A lone tyrosine, set on a strand among many charged side chains, marks the surface considered here on the putative 6-carboxy-5,6,7,8-tetrahydropterin synthase (queD) of Pyrococcus abyssi. The binder is an antibody Fv. All structures and outcomes below are computed predictions, plausible but untested by experiment.

Target sequence: MKRVVSIKRRIYWTKEFDSSHFLELEYESKCRRLHGHTYRVEVEIEGEPNEHGMIFDFNHLSELIKTLDHKVIVSEKWVRYEEGYVLIEKNDKLLKLPRSEVVVIDKPNVTAEYIAEWISERILENAGENVREIRVRVWEDPRSYAEITLTLKPQGS

Starting design: VH: QVQLVESGGGVVQPGRSLRLSCTASGFTFSSYRMHWVRQAPAKGLEWVATISYDGSNKQYADSVKGRFTFSRDNSQDTLYLQLNSLRPEDTAVYYCAKVHYSGEWYFDYWGQGTMVTVSS VL: AIRMTQSPSSFSASTGDRVTITCRASQGISSYVAWYQQKSGKAPKFLIYKASTLQSGVPSRFSGSGSGTDFTLTINSLQSEDFATYYCQQYYSYPLTFGQGTRVEIT

Structure prediction before any mutation:
Amino acid sequence: MKRVVSIKRRIYWTKEFDSSHFLELEYESKCRRLHGHTYRVEVEIEGEPNEHGMIFDFNHLSELIKTLDHKVIVSEKWVRYEEGYVLIEKNDKLLKLPRSEVVVIDKPNVTAEYIAEWISERILENAGENVREIRVRVWEDPRSYAEITLTLKPQGS
Amino acid sequence: QVQLVESGGGVVQPGRSLRLSCTASGFTFSSYRMHWVRQAPAKGLEWVATISYDGSNKQYADSVKGRFTFSRDNSQDTLYLQLNSLRPEDTAVYYCAKVHYSGEWYFDYWGQGTMVTVSS
Amino acid sequence: AIRMTQSPSSFSASTGDRVTITCRASQGISSYVAWYQQKSGKAPKFLIYKASTLQSGVPSRFSGSGSGTDFTLTINSLQSEDFATYYCQQYYSYPLTFGQGTRVEIT
């Protein structure tokens, strides 16, 4: 113990999910069309064990990602709601889908960056004061990812 | 502490206009969809309108569509509801309400309300 | 629009009583129901979401149940501060709609 300067504790978790989306872009791009990815999410959380000996409950991460799986992810900007349906109007598309098949996010676009940010916010909403850092990576394919890191203020600062 | 404070209510004649405001504090206002809900005297709650986090997407109850306009100013953490062509049935306390989580459609915080009375 | 019908519209009760309020939707709405408490002259207070999940800080004597079309709010041991009007709200689809309210009065 006397030779140890500090202890840093971190957990890692990963899962894949399948979703469809499209991007709002000012220029022509295939990404403006509805299309799918097998996303991979990597989550790292740094902190101290809570009263149950966990930094963060992995079951919460699993349940969160399950809500995205096999869904169409859209921006709140593009939607209207009718009778248990989500109406999506953007990029010359008009889609009417059951509410249960759509995830509406409060981001201006559905890029990997914004998906990662949205996921990080959902994790933060369930993080105790024992959590110091949340890092989320979202891979759209095997070669590229977007990363969001939330650094949390210490208690009393 | 989340706070929502409505203002701009009053007594007006049918056919006139009012502008309601709601100021917000204690949360990241620009990240949340916001709503107006009204309650006629001694009656239940009626949803009126919703606005997306950036103001770009809006929906209205059929009873007010075409007459009411919802907007927001995220630099001042303020909502506005323009009430045009007011009718006696628009008489109510008007509440602004915050959604609980992003992407949810129920309300964890409500303002105290502002009273609108439409009578001749 | 989805109609939410509450029953009863009012009743009298004493402290310590078990109170049950029902809410019926005109169509299936899964578990997309929230419950609110409103005291005279005040704004609604949020109690329950997803039919059965209590908001943080709500006393454990409150509980919610149901799925599909039939939903229930239960107060297991009524306290003096629980005399109020209670509303259910569906959030399955727009327009968002509320039950007409159930007034719980002191005997």

Numbering is sequential along each chain. Binder residues are labelled VH or VL, and unlabelled residues are the target's. The reference is the best design so far, and each round starts from it.

## Round 1: VH T28→I

Introduced into the starting design, VH T28→I is a large predicted improvement for binding and becomes the reference. With threonine, the Fv cannot be placed reliably on the target. With isoleucine, this CDR-H1 position rests against the helical residues E121 and L124. A larger, nonpolar side chain probably suits the leucine and the aliphatic stem of the glutamate.

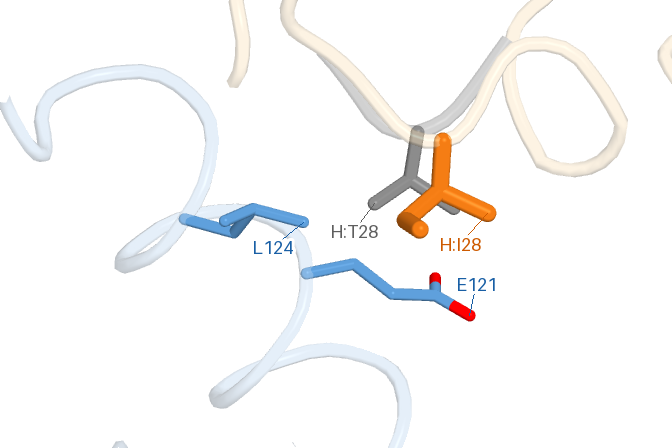
VH T28→I beside E121 and L124, with the old binder laid onto the new pose, the old side chain gray, the new one orange and target residues blue. Only one of the repeated predictions is pictured each time, with dashes for its possible hydrogen bonds; the text counts only contacts that most of the models share.

## Round 2: VH I28→T + VH S30→D + VH H100→Y

With these substitutions, the modelled complex holds about as well as before, and the reference stays. VH T28 keeps E121 but loses L124, while VH 30 finds no steady partner as either residue. In CDR-H3, VH Y100 replaces an unengaged histidine, lies against L64, R122 and E125, and hydrogen-bonds to R122 through its backbone. The gain and loss may cancel.

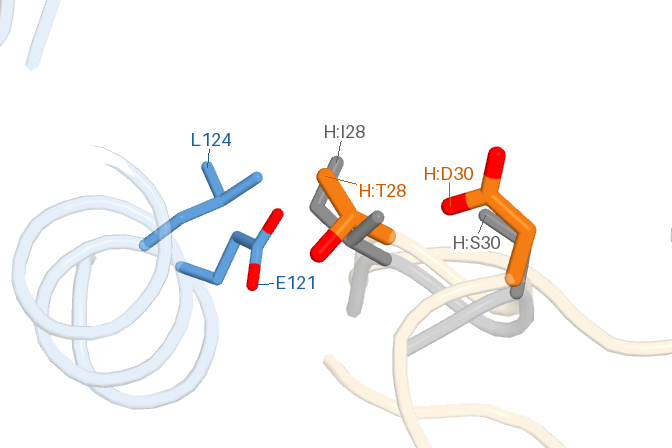
VH I28→T + VH S30→D, with E121 and L124.

## Round 3: VH G26→Y + VH K98→Y

The predicted verdict on this pair is detrimental, and it is dropped. VH Y26 in CDR-H1 only grazes L124, much as glycine did. In CDR-H3, VH K98 forms a salt bridge with E125, which the tyrosine hardly reaches. Losing that charge pair is the likeliest cause, though neither substitution is tested alone.

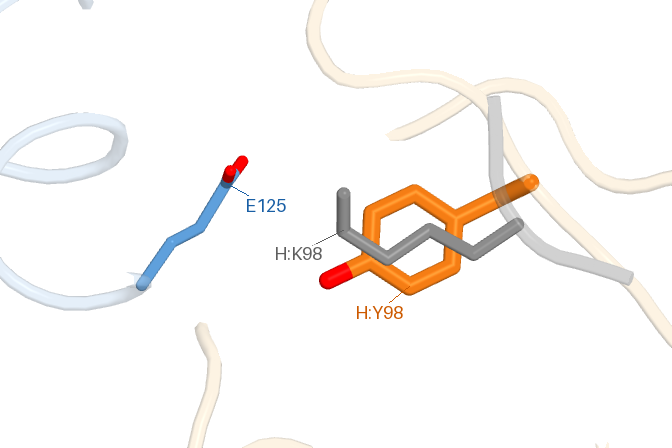
VH K98→Y, with E125.

## Round 4: VH I28→T + VH S52→N + VH H100→Y

Per the model, binding after these substitutions moves neither clearly up nor down, so none is kept. In CDR-H2, VH N52 hydrogen-bonds to E76, which serine only brushed. VH T28 again gives up L124 and VH Y100 again meets L64, R122 and E125. The extra hydrogen bond brings no evident benefit.

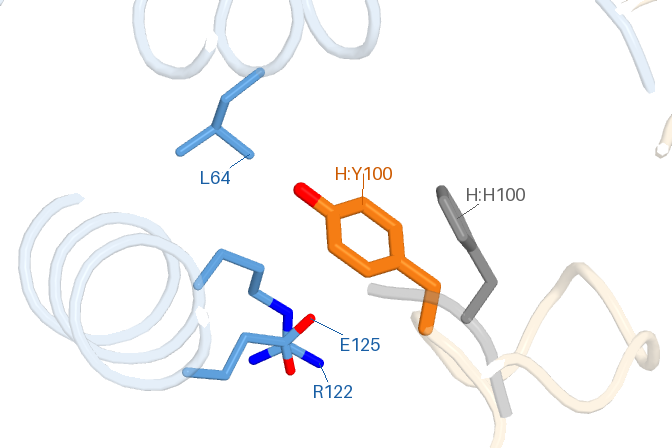
VH H100→Y, with L64, R122 and E125.

## Round 5: VH I28→T + VH H100→Y + VH S102→T

Relative to the reference, this combination leaves the predicted association essentially unaltered and is set aside. Where VH S102 skims T67, threonine nestles against E76, V104, I105 and D106, hydrogen-bonding to the last. However, VH T28 loses L124, VH Y100 reaches only E125, and VH Y53 leaves E76 and K77. The interface seems to rearrange without a net gain.

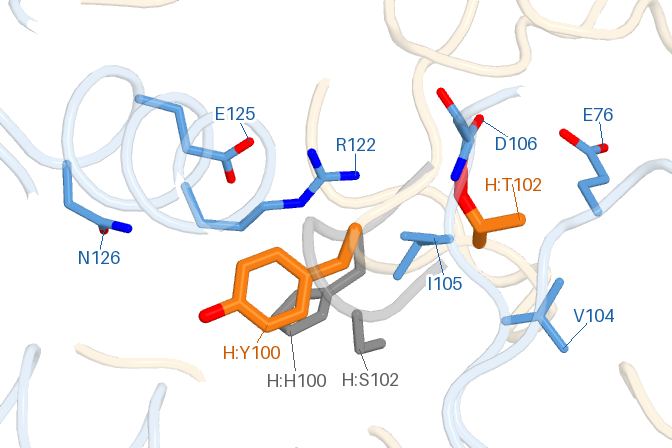
VH S102→T + VH H100→Y, with E76, V104, D106, R122 and E125, the old binder laid onto the new pose.

## Round 6: VH I28→T + VH H100→Y + VL Y91→H

These substitutions yield a binder expected to match the reference, which stays. The VH pair repeats its trade of L124 for L64, R122 and E125. VL 91, in CDR-L3, hydrogen-bonds to R99 through its backbone as either residue, which may explain why its side chain appears to matter little.

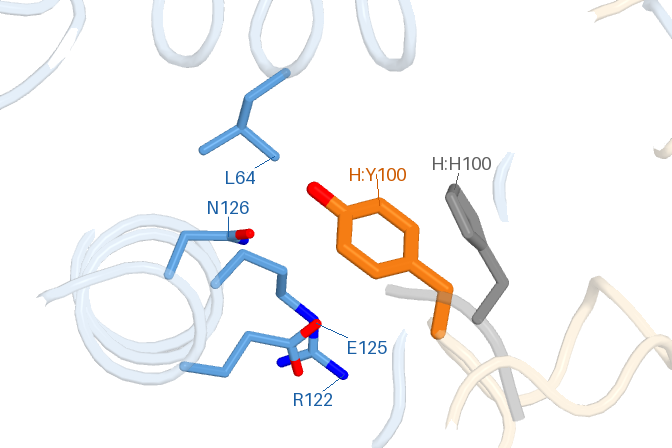
VH H100→Y, with L64, R122, E125 and N126.

## Round 7: VH H100→Y

Introduced alone, VH H100→Y is a slight predicted improvement and is carried forward. Unlike histidine, the tyrosine settles against R122 and E125, with a backbone hydrogen bond to R122. VH Y32 gains contact with E121, while VH S31 loses its own bond to R122. In hindsight, VH I28→T probably masked this small gain in earlier rounds.

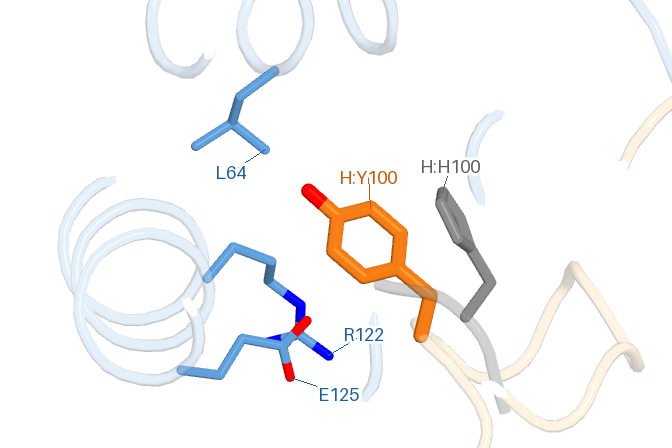
VH H100→Y, with L64, R122 and E125.

## Round 8: VH I28→T + VL Y92→F

Owing to this pair, the modelled complex weakens slightly, and the reference stands. In CDR-L3, VL F92 preserves the tyrosine's contacts with E83 and G84 and its backbone bond to R99. The cost more likely comes from VH T28 letting go of L124.

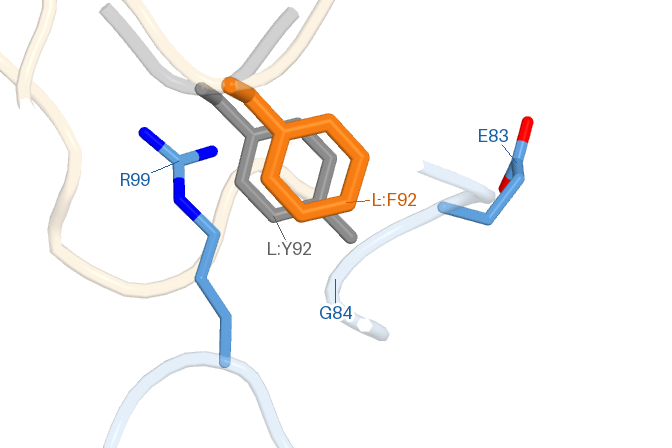
VL Y92→F, with E83, G84 and R99.

## Round 9: VH G103→N + VL S31→D

The computed verdict on this variant is inconsequential, and it is not kept. VH N103 retains the glycine's backbone bond to R99, adds packing against Y81 and V104, and hydrogen-bonds to the V102 backbone. VL 31, in CDR-L1, has no stable contact before or after. Losses elsewhere, including the VH S102 backbone bond to D106, may offset the additions.

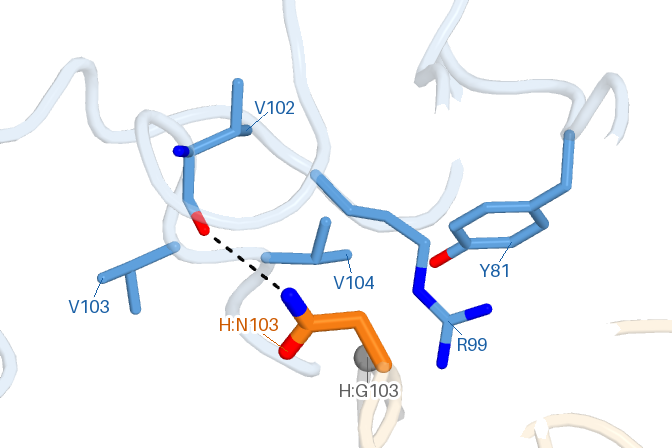
VH G103→N, with Y81, R99, V102, V103 and V104.

## Round 10: VH I28→T + VH T50→V

Per the model, binding after this pair moves slightly downward, so the reference stays. VH 50, in CDR-H2, makes no lasting contact as threonine or valine. VH T28 once more lacks L124, the probable cause given the similar result in round 8.

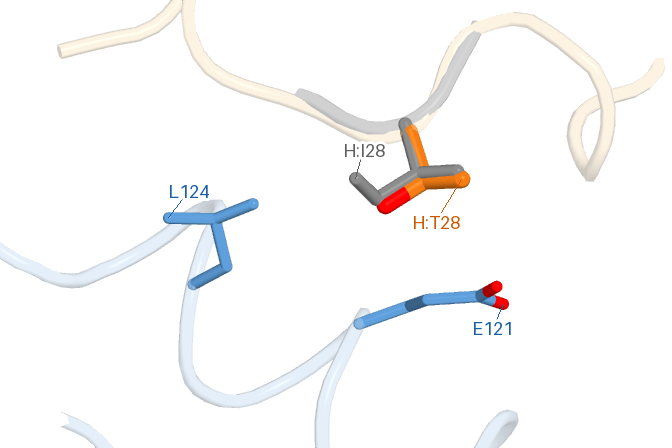
VH I28→T, with E121 and L124.

## Round 11: VH I28→T + VH T50→V + VH Q59→Y

Relative to the reference, these substitutions weaken the predicted association and are discarded. L124 is lost again, and neither CDR-H2 position engages the target before or after. The clearer drop than in round 10 points to VH Q59→Y, but the contacts do not explain it.

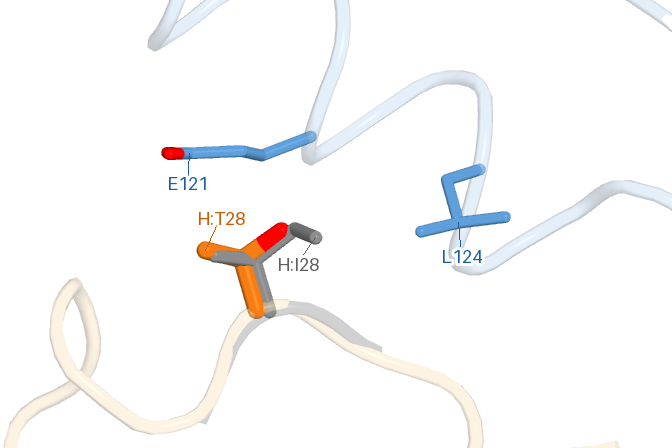
VH I28→T, with E121 and L124.

## Round 12: VH G55→A + VH N57→K + VH G103→N

Applied together, these substitutions yield a slightly tighter predicted binder, which becomes the reference. In CDR-H2, VH 55 still has no steady partner, but the previously unengaged VH 57 now forms a salt bridge with E76 and hydrogen-bonds to the backbones of E76 and V79. VH N103 adds the same contacts as in round 9. Since that round was neutral, the lysine is a plausible source of the gain, although no variant isolates it.

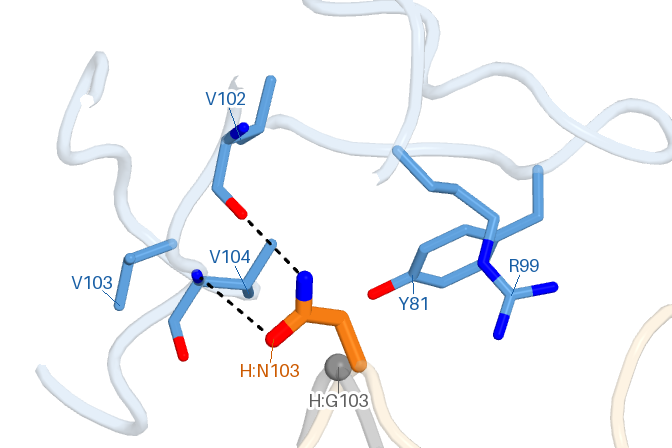
VH G103→N, with Y81, R99, V102, V103 and V104.

## Round 13: VH Y100→Q

Introduced into this binder, VH Y100→Q is a neutral change for predicted binding, and tyrosine stays. Glutamine gives up packing against R122 and the bond to N126. It keeps its own backbone bond to R122, however, and both touches and hydrogen-bonds to E125. An aromatic ring therefore seems dispensable here.

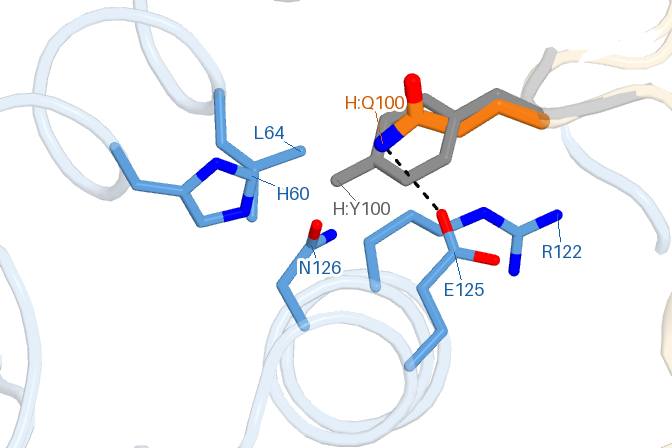
VH Y100→Q, with H60, L64, R122, E125 and N126.

## Round 14: VH R33→K

With VH R33→K, the complex is expected to hold much as before, and arginine stays. This CDR-H1 position loses its salt bridge with E76, and the lysine only brushes Y81 and D106. The loss may be tolerated because VH K57 also pairs with E76.

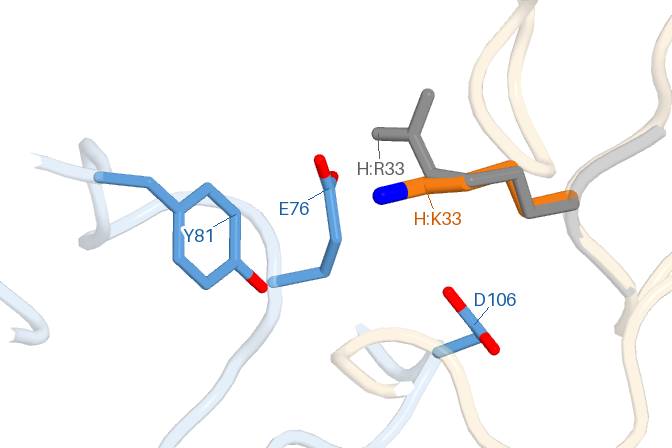
VH R33→K, with E76, Y81 and D106.

## The resulting design

The best design carries VH T28→I + VH G55→A + VH N57→K + VH H100→Y + VH G103→N, with VL unchanged. It is predicted to bind far better than the start, with a confidently modelled interface.

Final design: VH: QVQLVESGGGVVQPGRSLRLSCTASGFIFSSYRMHWVRQAPAKGLEWVATISYDASKKQYADSVKGRFTFSRDNSQDTLYLQLNSLRPEDTAVYYCAKVYYSNEWYFDYWGQGTMVTVSS VL: AIRMTQSPSSFSASTGDRVTITCRASQGISSYVAWYQQKSGKAPKFLIYKASTLQSGVPSRFSGSGSGTDFTLTINSLQSEDFATYYCQQYYSYPLTFGQGTRVEIT

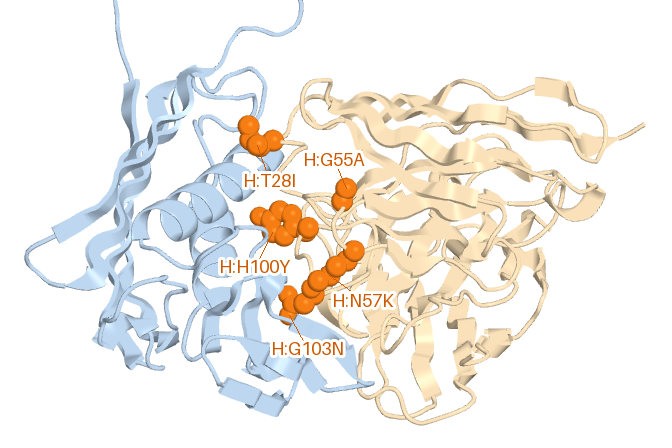
The whole final complex, with the target pale blue, the binder pale orange and side chains that differ from the start as orange spheres.

## What this target wants

The predictions most clearly favor a nonpolar side chain, here isoleucine, at VH 28 against E121 and L124. Along the same helix, they favor lysine at VH 98 to pair with E125, and tyrosine or glutamine at VH 100 to engage R122 and E125. Lysine at VH 57 facing E76 and asparagine at VH 103 against Y81 and V104 have modest support, and only in combination with VH A55.

Aromatic residues carry much of the remaining modelled interface. VH Y101 lies against L64, T67 and W118, VH W105 against Y81 and R99, and VL Y92 against E83 and G84.

The predictions argue against threonine at VH 28, the tyrosine pair at VH 26 and VH 98, and probably tyrosine at VH 59. Extra contacts from VH N52 or VH T102 bring no evident gain in the combinations tried, so a busier interface is not by itself a better one.